User: What chemical problem does this site on a Myxococcota 2Fe-2S ferredoxin pose for an 88-residue minibinder?

Target: MAIVRFKGYGETEVPVGSSILQAAQKIDAPEGYACGGVCACSTCHVYVTKGAELLRGQEEDEEDILDKAFDVRHNSRLGCQSTIEKDGEIEVEITRESLEAFENEHPEHRGKYTKRPVPNAESR

Starting binder: NNMSFEEAVEKAIPIVKEKARDLVNLDEYEIVIFLEPERKRAWVEFIGRGVQINFRQKGDRLRAYLSLPEYGRFEFIFRVNGEFLELQ

Predicted complex (target, then binder):
Amino acid sequence: MAIVRFKGYGETEVPVGSSILQAAQKIDAPEGYACGGVCACSTCHVYVTKGAELLRGQEEDEEDILDKAFDVRHNSRLGCQSTIEKDGEIEVEITRESLEAFENEHPEHRGKYTKRPVPNAESR
Amino acid sequence: NNMSFEEAVEKAIPIVKEKARDLVNLDEYEIVIFLEPERKRAWVEFIGRGVQINFRQKGDRLRAYLSLPEYGRFEFIFRVNGEFLELQ
């Protein structure tokens, strides 16, 4: 069993072999999953702030998706690909990209978590 | 060319900062470099700014990705020796 803590949303205990995305879904944390967890999009993008060594290593298909994700950091993972391989404690932060994707897929939650003004939005 | 991955990343950092200068001034931030040289990956965090450059070497290119919330995502393409090729 591993403890997965989502900053600002709670924590849960899940068996080894569970993904971070599955843990989020267990407690209704707003991690996006537009592609259904098949490693075809970056909407399950999270930051693993503690316990990254307990997770399956990144494969090339995850790396390819993450390269094009928004605000990629050294601790970025796709939650659907982040399979827990060892017991312990894992801390996760849901990215702005993932929260926005979740709200787009679940309109009843729109604006609940991402209500920040954008002072000057420009396209590139 | 005998330039290591780390040396190429270090050469590329000031180029990324200069190419992005019209959008963001990264020169005044202290940096932390996270290296995974066996995977040809690196990340450069700008302390206090909340942005990282994501470096990946794949094939014959070194690529740097920068996401800026106000301006979008940018891909800087380098030769594996750190020489700049193009910005997308």

Advisor: The site combines helices rich in acidic residues with a loop where hydrophobic and charged side chains alternate. A binder has to cover the greasy groups while leaving the neighboring charges either paired or in water. The structures here are computed, and every effect on binding is a prediction drawn from them, not a measurement.

User: Binder R39 forms a salt bridge with target E63, while binder Q52 lies against target R73 and hydrogen-bonds to H74. Any binding benefit from R39V+Q52E?

Advisor: None. It's a predicted liability, and the mutant has no reliable bound pose. Both mutations make the binder more negative, which may suit an acidic site poorly, but their effects can't be separated.

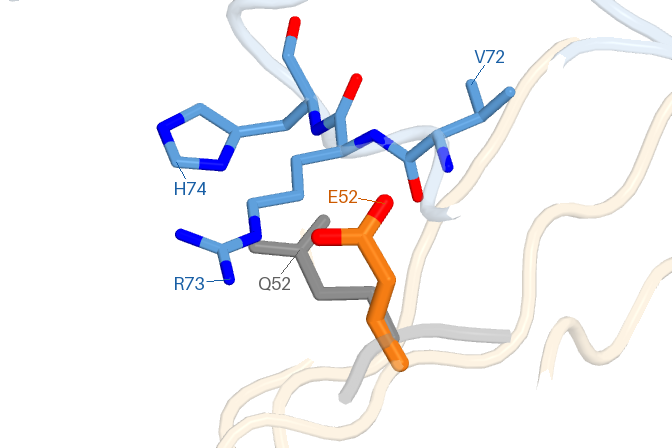
Q52E overlaid on the earlier pose, with the old side chain gray, the new one orange, and target V72, R73 and H74 blue. In every panel, a dashed line is a polar contact in that particular model; the text goes by what most predictions agree on, which may be fewer bonds.

User: Binder loop residue L68 only grazes target F70. Would L68V make a stronger or a weaker candidate?

Advisor: Weaker, by prediction, with no dependable placement on the target. So slight a contact doesn't explain that; perhaps valine's branching near the backbone disturbs the loop.

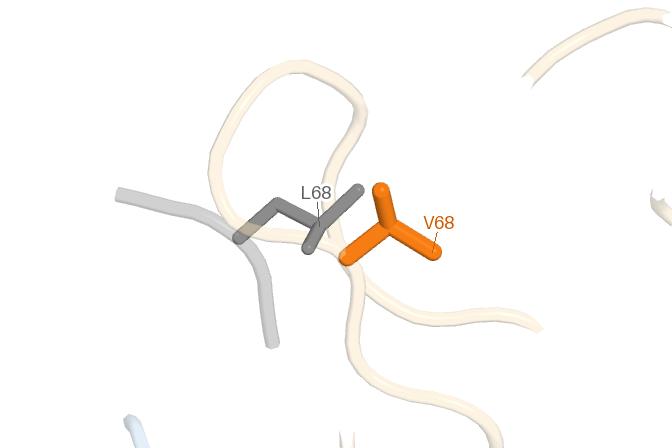
L68V, with no target residue near enough to draw.

User: Y65, on the binder's fourth strand, rests against target D67. Does Y65F sacrifice binding strength?

Advisor: Yes, predicted strength is sacrificed, and the pose becomes uncertain. Only the hydroxyl is removed, so a polar tip may suit this charged neighborhood, although tyrosine shows no hydrogen bond to the target.

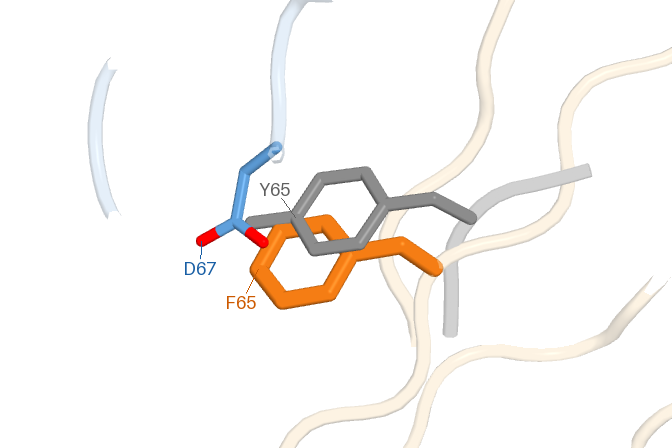
Y65F beside target D67.

User: Q52, on the binder's third strand, touches target R73 and hydrogen-bonds to both the backbone and side chain of H74. Any benefit from Q52S?

Advisor: Yes, a large predicted benefit, making this the running best. Serine hydrogen-bonds to target D71 and the V72 backbone. Binder W43 now reaches target V72, and binder E45 meets target R73 and the H74 backbone. The shorter side chain probably lets the target loop settle against the sheet.

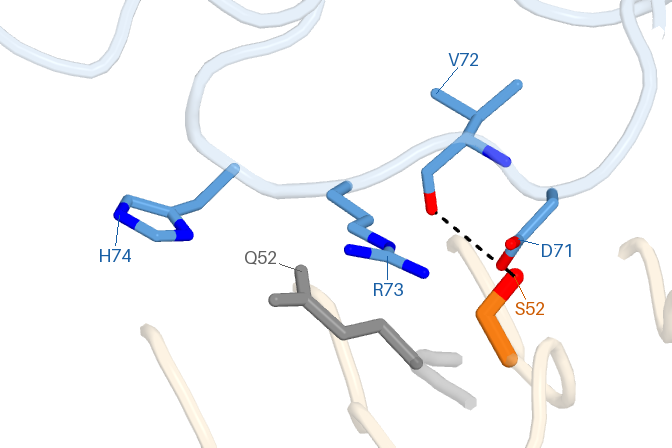
Q52S with target D71, V72, R73 and H74.

User: Binder V51, also on strand three, brushes target D71, as binder L68 does target F70. Is V51I+L68S stronger or weaker?

Advisor: Stronger, the prediction says, and both mutations carry forward. Both side chains remain peripheral, but binder S52 takes over from S67 in packing against target D71, binder N54 hydrogen-bonds to target D67, and binder P69 meets target F70. That suggests an indirect adjustment, attributable to neither mutation alone.

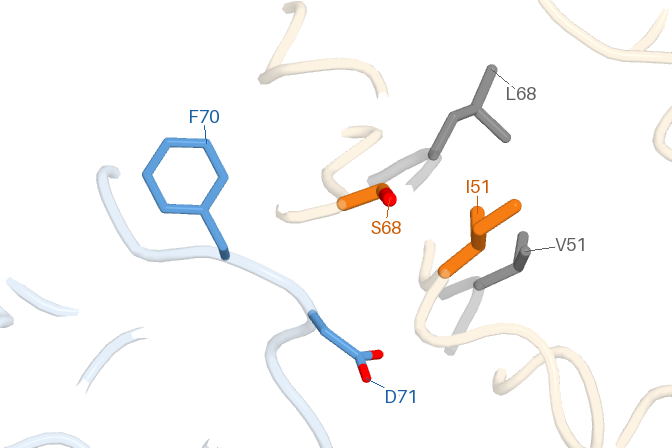
V51I+L68S near target F70 and D71.

User: W43, on the binder's second strand, covers target V72, R73 and H74 and hydrogen-bonds to that arginine's backbone. Does W43L sacrifice strength?

Advisor: Yes, predicted strength falls sharply, and no convincing pose emerges. Leucine probably can't replace a flat aromatic face beneath this loop.

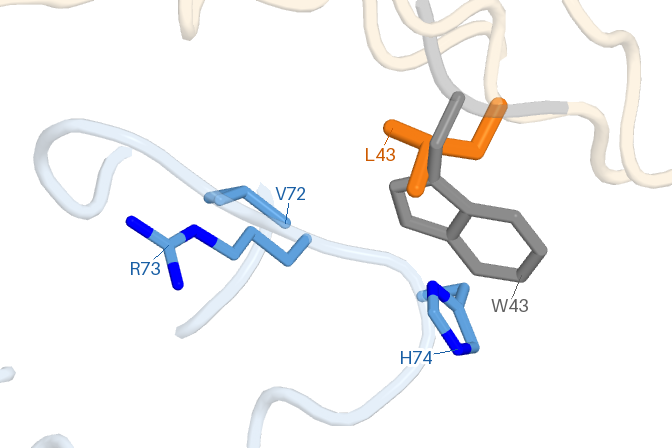
W43L with target V72, R73 and H74.

User: Binder S52 sits against target D71 and bonds to the V72 backbone. Any benefit from S52R?

Advisor: None. It's a severe predicted liability. Arginine forms a salt bridge with target D71 but presses against the like charge of target R73. The pose shifts: binder R41 loses its bridge to target E63, and binder W43 and E45 each lose an interaction with target R73. Bulk and repulsion apparently outweigh the new charge pair.

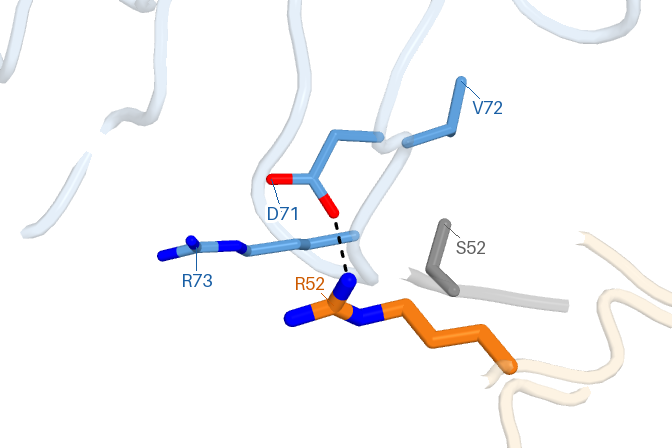
S52R among target D71, V72 and R73.

User: F34, on the binder's first strand, touches target H74, and binder W43 spans target V72 through H74. Would F34I+W43L be stronger or weaker?

Advisor: Much weaker, by prediction, with no trustworthy pose. W43L is already very costly alone, so this says little about F34I.

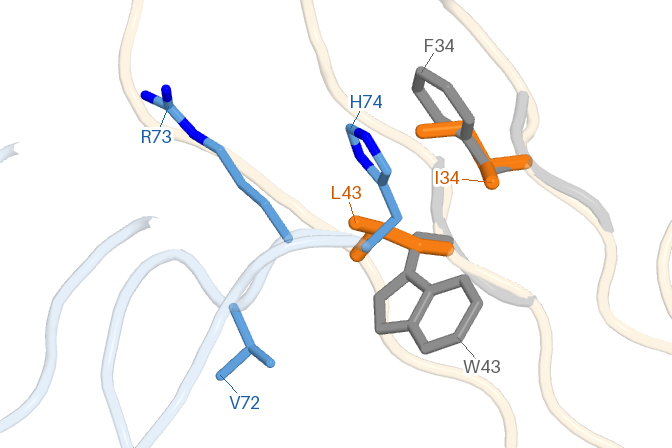
F34I+W43L overlaid on the earlier pose, with target V72, R73 and H74.

User: Binder loop residue R39 pairs with target E63. Binder E45, on strand two, touches target R73 and hydrogen-bonds to H74's backbone and side chain. Does R39I+E45D sacrifice strength?

Advisor: Yes, a large loss is predicted. I39 finds no lasting partner, and D45 sits near the like charge of target D71. Binder R41, W43 and P69 also lose interactions. Aspartate may be too short to reach target H74, though either mutation could contribute.

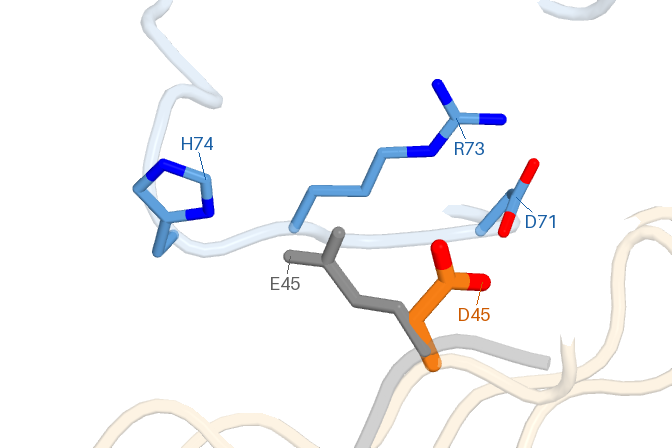
E45D with target D71, R73 and H74.

User: With binder F34 against target H74 and binder R39 bridging to target E63, any benefit from F34Y+R39N?

Advisor: No predicted benefit, no harm, so the running best stands. Y34 keeps the histidine contact, while N39 holds nothing steadily. The bridge may be dispensable because binder R41 also pairs with target E63, which casts suspicion on E45D in the previous mutant.

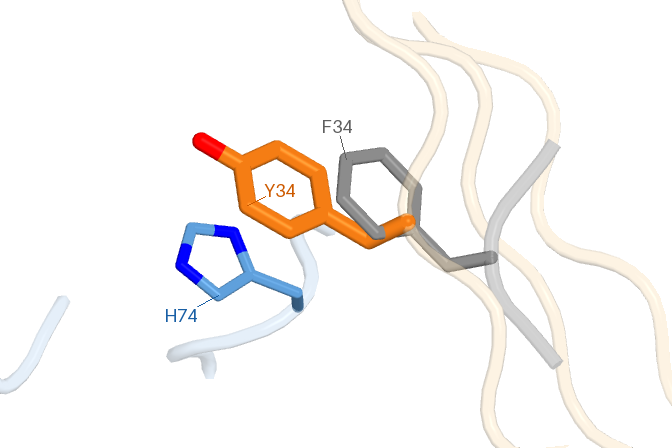
F34Y beside target H74.

User: Binder S52 contacts target D71 and V72. Binder S67, on strand four, touches target F70 and bonds to the D71 backbone. Is S52R+S67K stronger or weaker?

Advisor: Far weaker in the modeling, and its pose is unresolved. Two long cations may crowd the target loop, but S52R alone is damaging enough to obscure lysine's part.

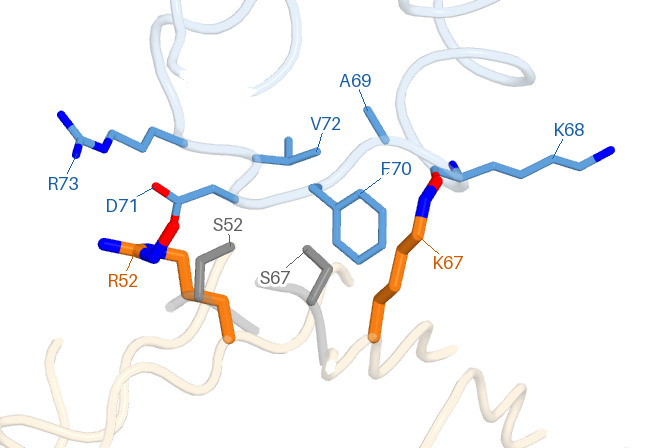
S52R+S67K along target K68 through R73.

User: Binder Y65 touches target D67. The binder's own R73, on strand five, lies against target K68 and F70 and bonds to the K68 backbone. Does Y65E+R73G sacrifice strength?

Advisor: Yes, much of the predicted strength goes, along with any reliable pose. Glutamate probably repels target D67, while glycine removes a packing side chain and may loosen the strand. Their shares are unknown.

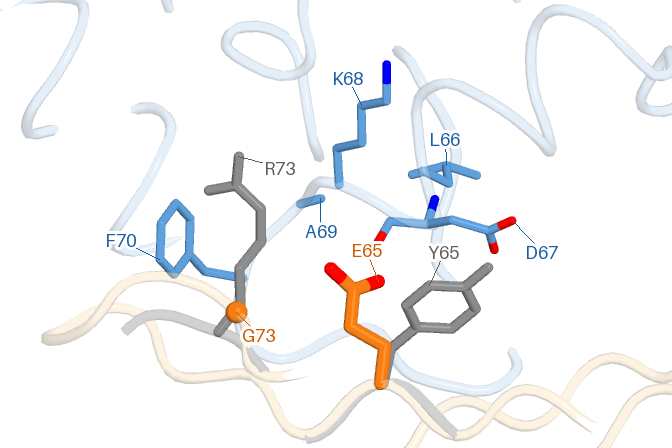
Y65E+R73G overlaid on the earlier pose, with target L66 through F70.

User: Binder F34 touches target H74, and binder loop residue P69 touches target F70 and R96. Any benefit from F34Y+P69M?

Advisor: Yes, a predicted benefit, and the pair joins the running best. Both positions keep their partners, and M69 extends to target E97 and E100, although binder K58 loses its bridge to target E60. Methionine's reach along that helix is a plausible cause, but no mutant isolates it.

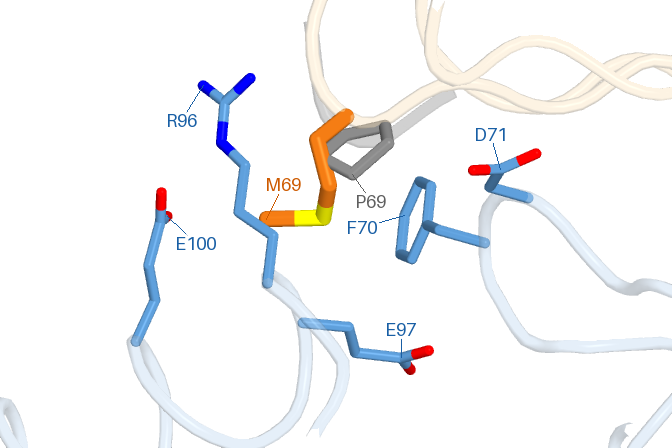
P69M with target F70, D71, R96, E97 and E100.

User: Binder W43 still covers target V72 through H74 and bonds to the backbone there. Would W43Y be stronger or weaker?

Advisor: Neither; it's predicted to be equivalent, and tryptophan stays. Tyrosine keeps the packing against target R73 and H74, giving up V72 and the hydrogen bond. Set beside W43L, this suggests that the aromatic face matters most.

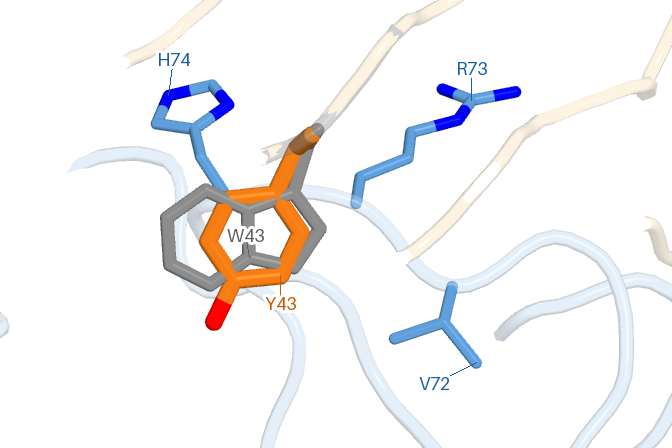
W43Y with target V72, R73 and H74, the old binder overlaid on the new pose.

User: Binder R39 pairs with target E63, and binder E45 engages target R73 and H74. Does R39L+E45Y sacrifice strength?

Advisor: Yes, predicted strength drops. L39 has no stable contact, yet Y45 keeps the hydrogen bonding to target H74. Binder R56 stops packing against target E63, as does binder R73 against target K68. The ring may nudge the interface, but the contacts don't settle which mutation is responsible.

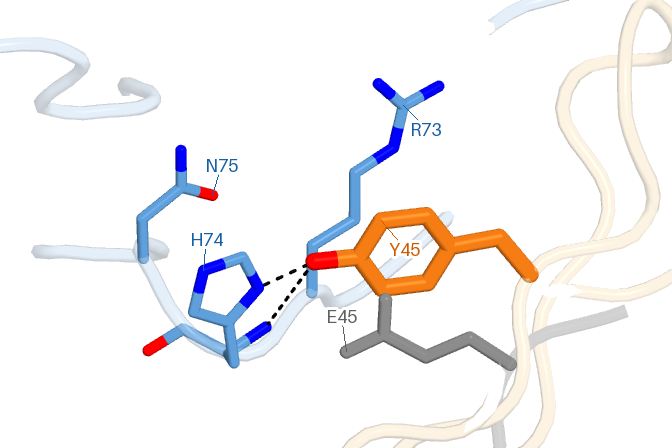
E45Y with target R73, H74 and N75.

User: Binder M69 lies across target F70, R96, E97 and E100. Any benefit from M69Y?

Advisor: No benefit or harm is predicted, so methionine stays. Tyrosine trades target E100 for D71 and hydrogen-bonds to the E97 backbone, while binder Y65 replaces binder R73 in packing against target K68. The exchanges appear to balance.

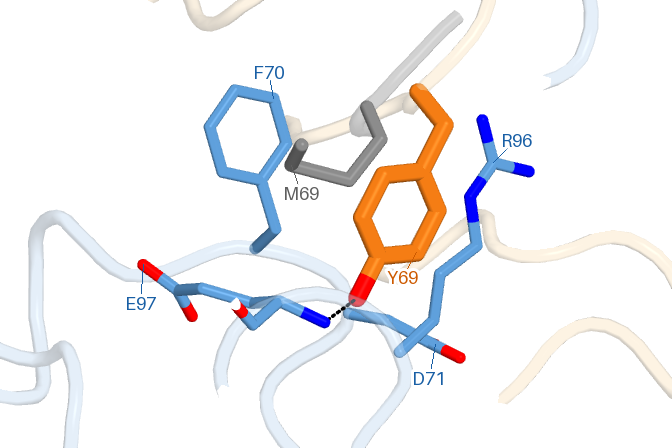
M69Y with target F70, D71, R96 and E97, the old binder overlaid on the new pose.

User: Which design ranks best overall?

Advisor: The one carrying F34Y+V51I+Q52S+L68S+P69M. It has a confidently modeled interface and is predicted to bind far better than the start.

Its sequence: NNMSFEEAVEKAIPIVKEKARDLVNLDEYEIVIYLEPERKRAWVEFIGRGISINFRQKGDRLRAYLSSMEYGRFEFIFRVNGEFLELQ

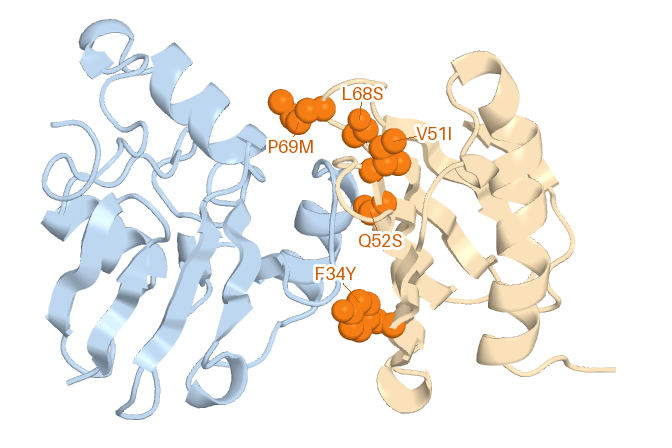
The final complex, with the target pale blue, the binder pale orange, and side chains that differ from the start as orange spheres.

User: What does this target want from a binder?

Advisor: The predictions favor a sheet fitted closely to the target loop from F70 to H74. On the binder, that means a small serine at 52 and tryptophan or tyrosine at 43. Keeping E45, S67 and an aromatic at 34 is also consistent with them, as is I51 with S68, though that evidence comes from paired mutations.

Around that core, binder R41, R56 and K58 pair with the acidic patch of target E63, D64 and D67, while binder R39 looks replaceable. Binder Y65, preferably with its hydroxyl, covers target D67, and binder R73 covers target K68 and F70. Methionine or tyrosine at binder 69 reaches the target helix around R96 and E97.

The predictions argue against long side chains at binder 52, leucine at 43 and valine at 68, and more tentatively against placing an acid beside target D67 or D71. A new salt bridge isn't expected to pay if it spoils the loop's fit.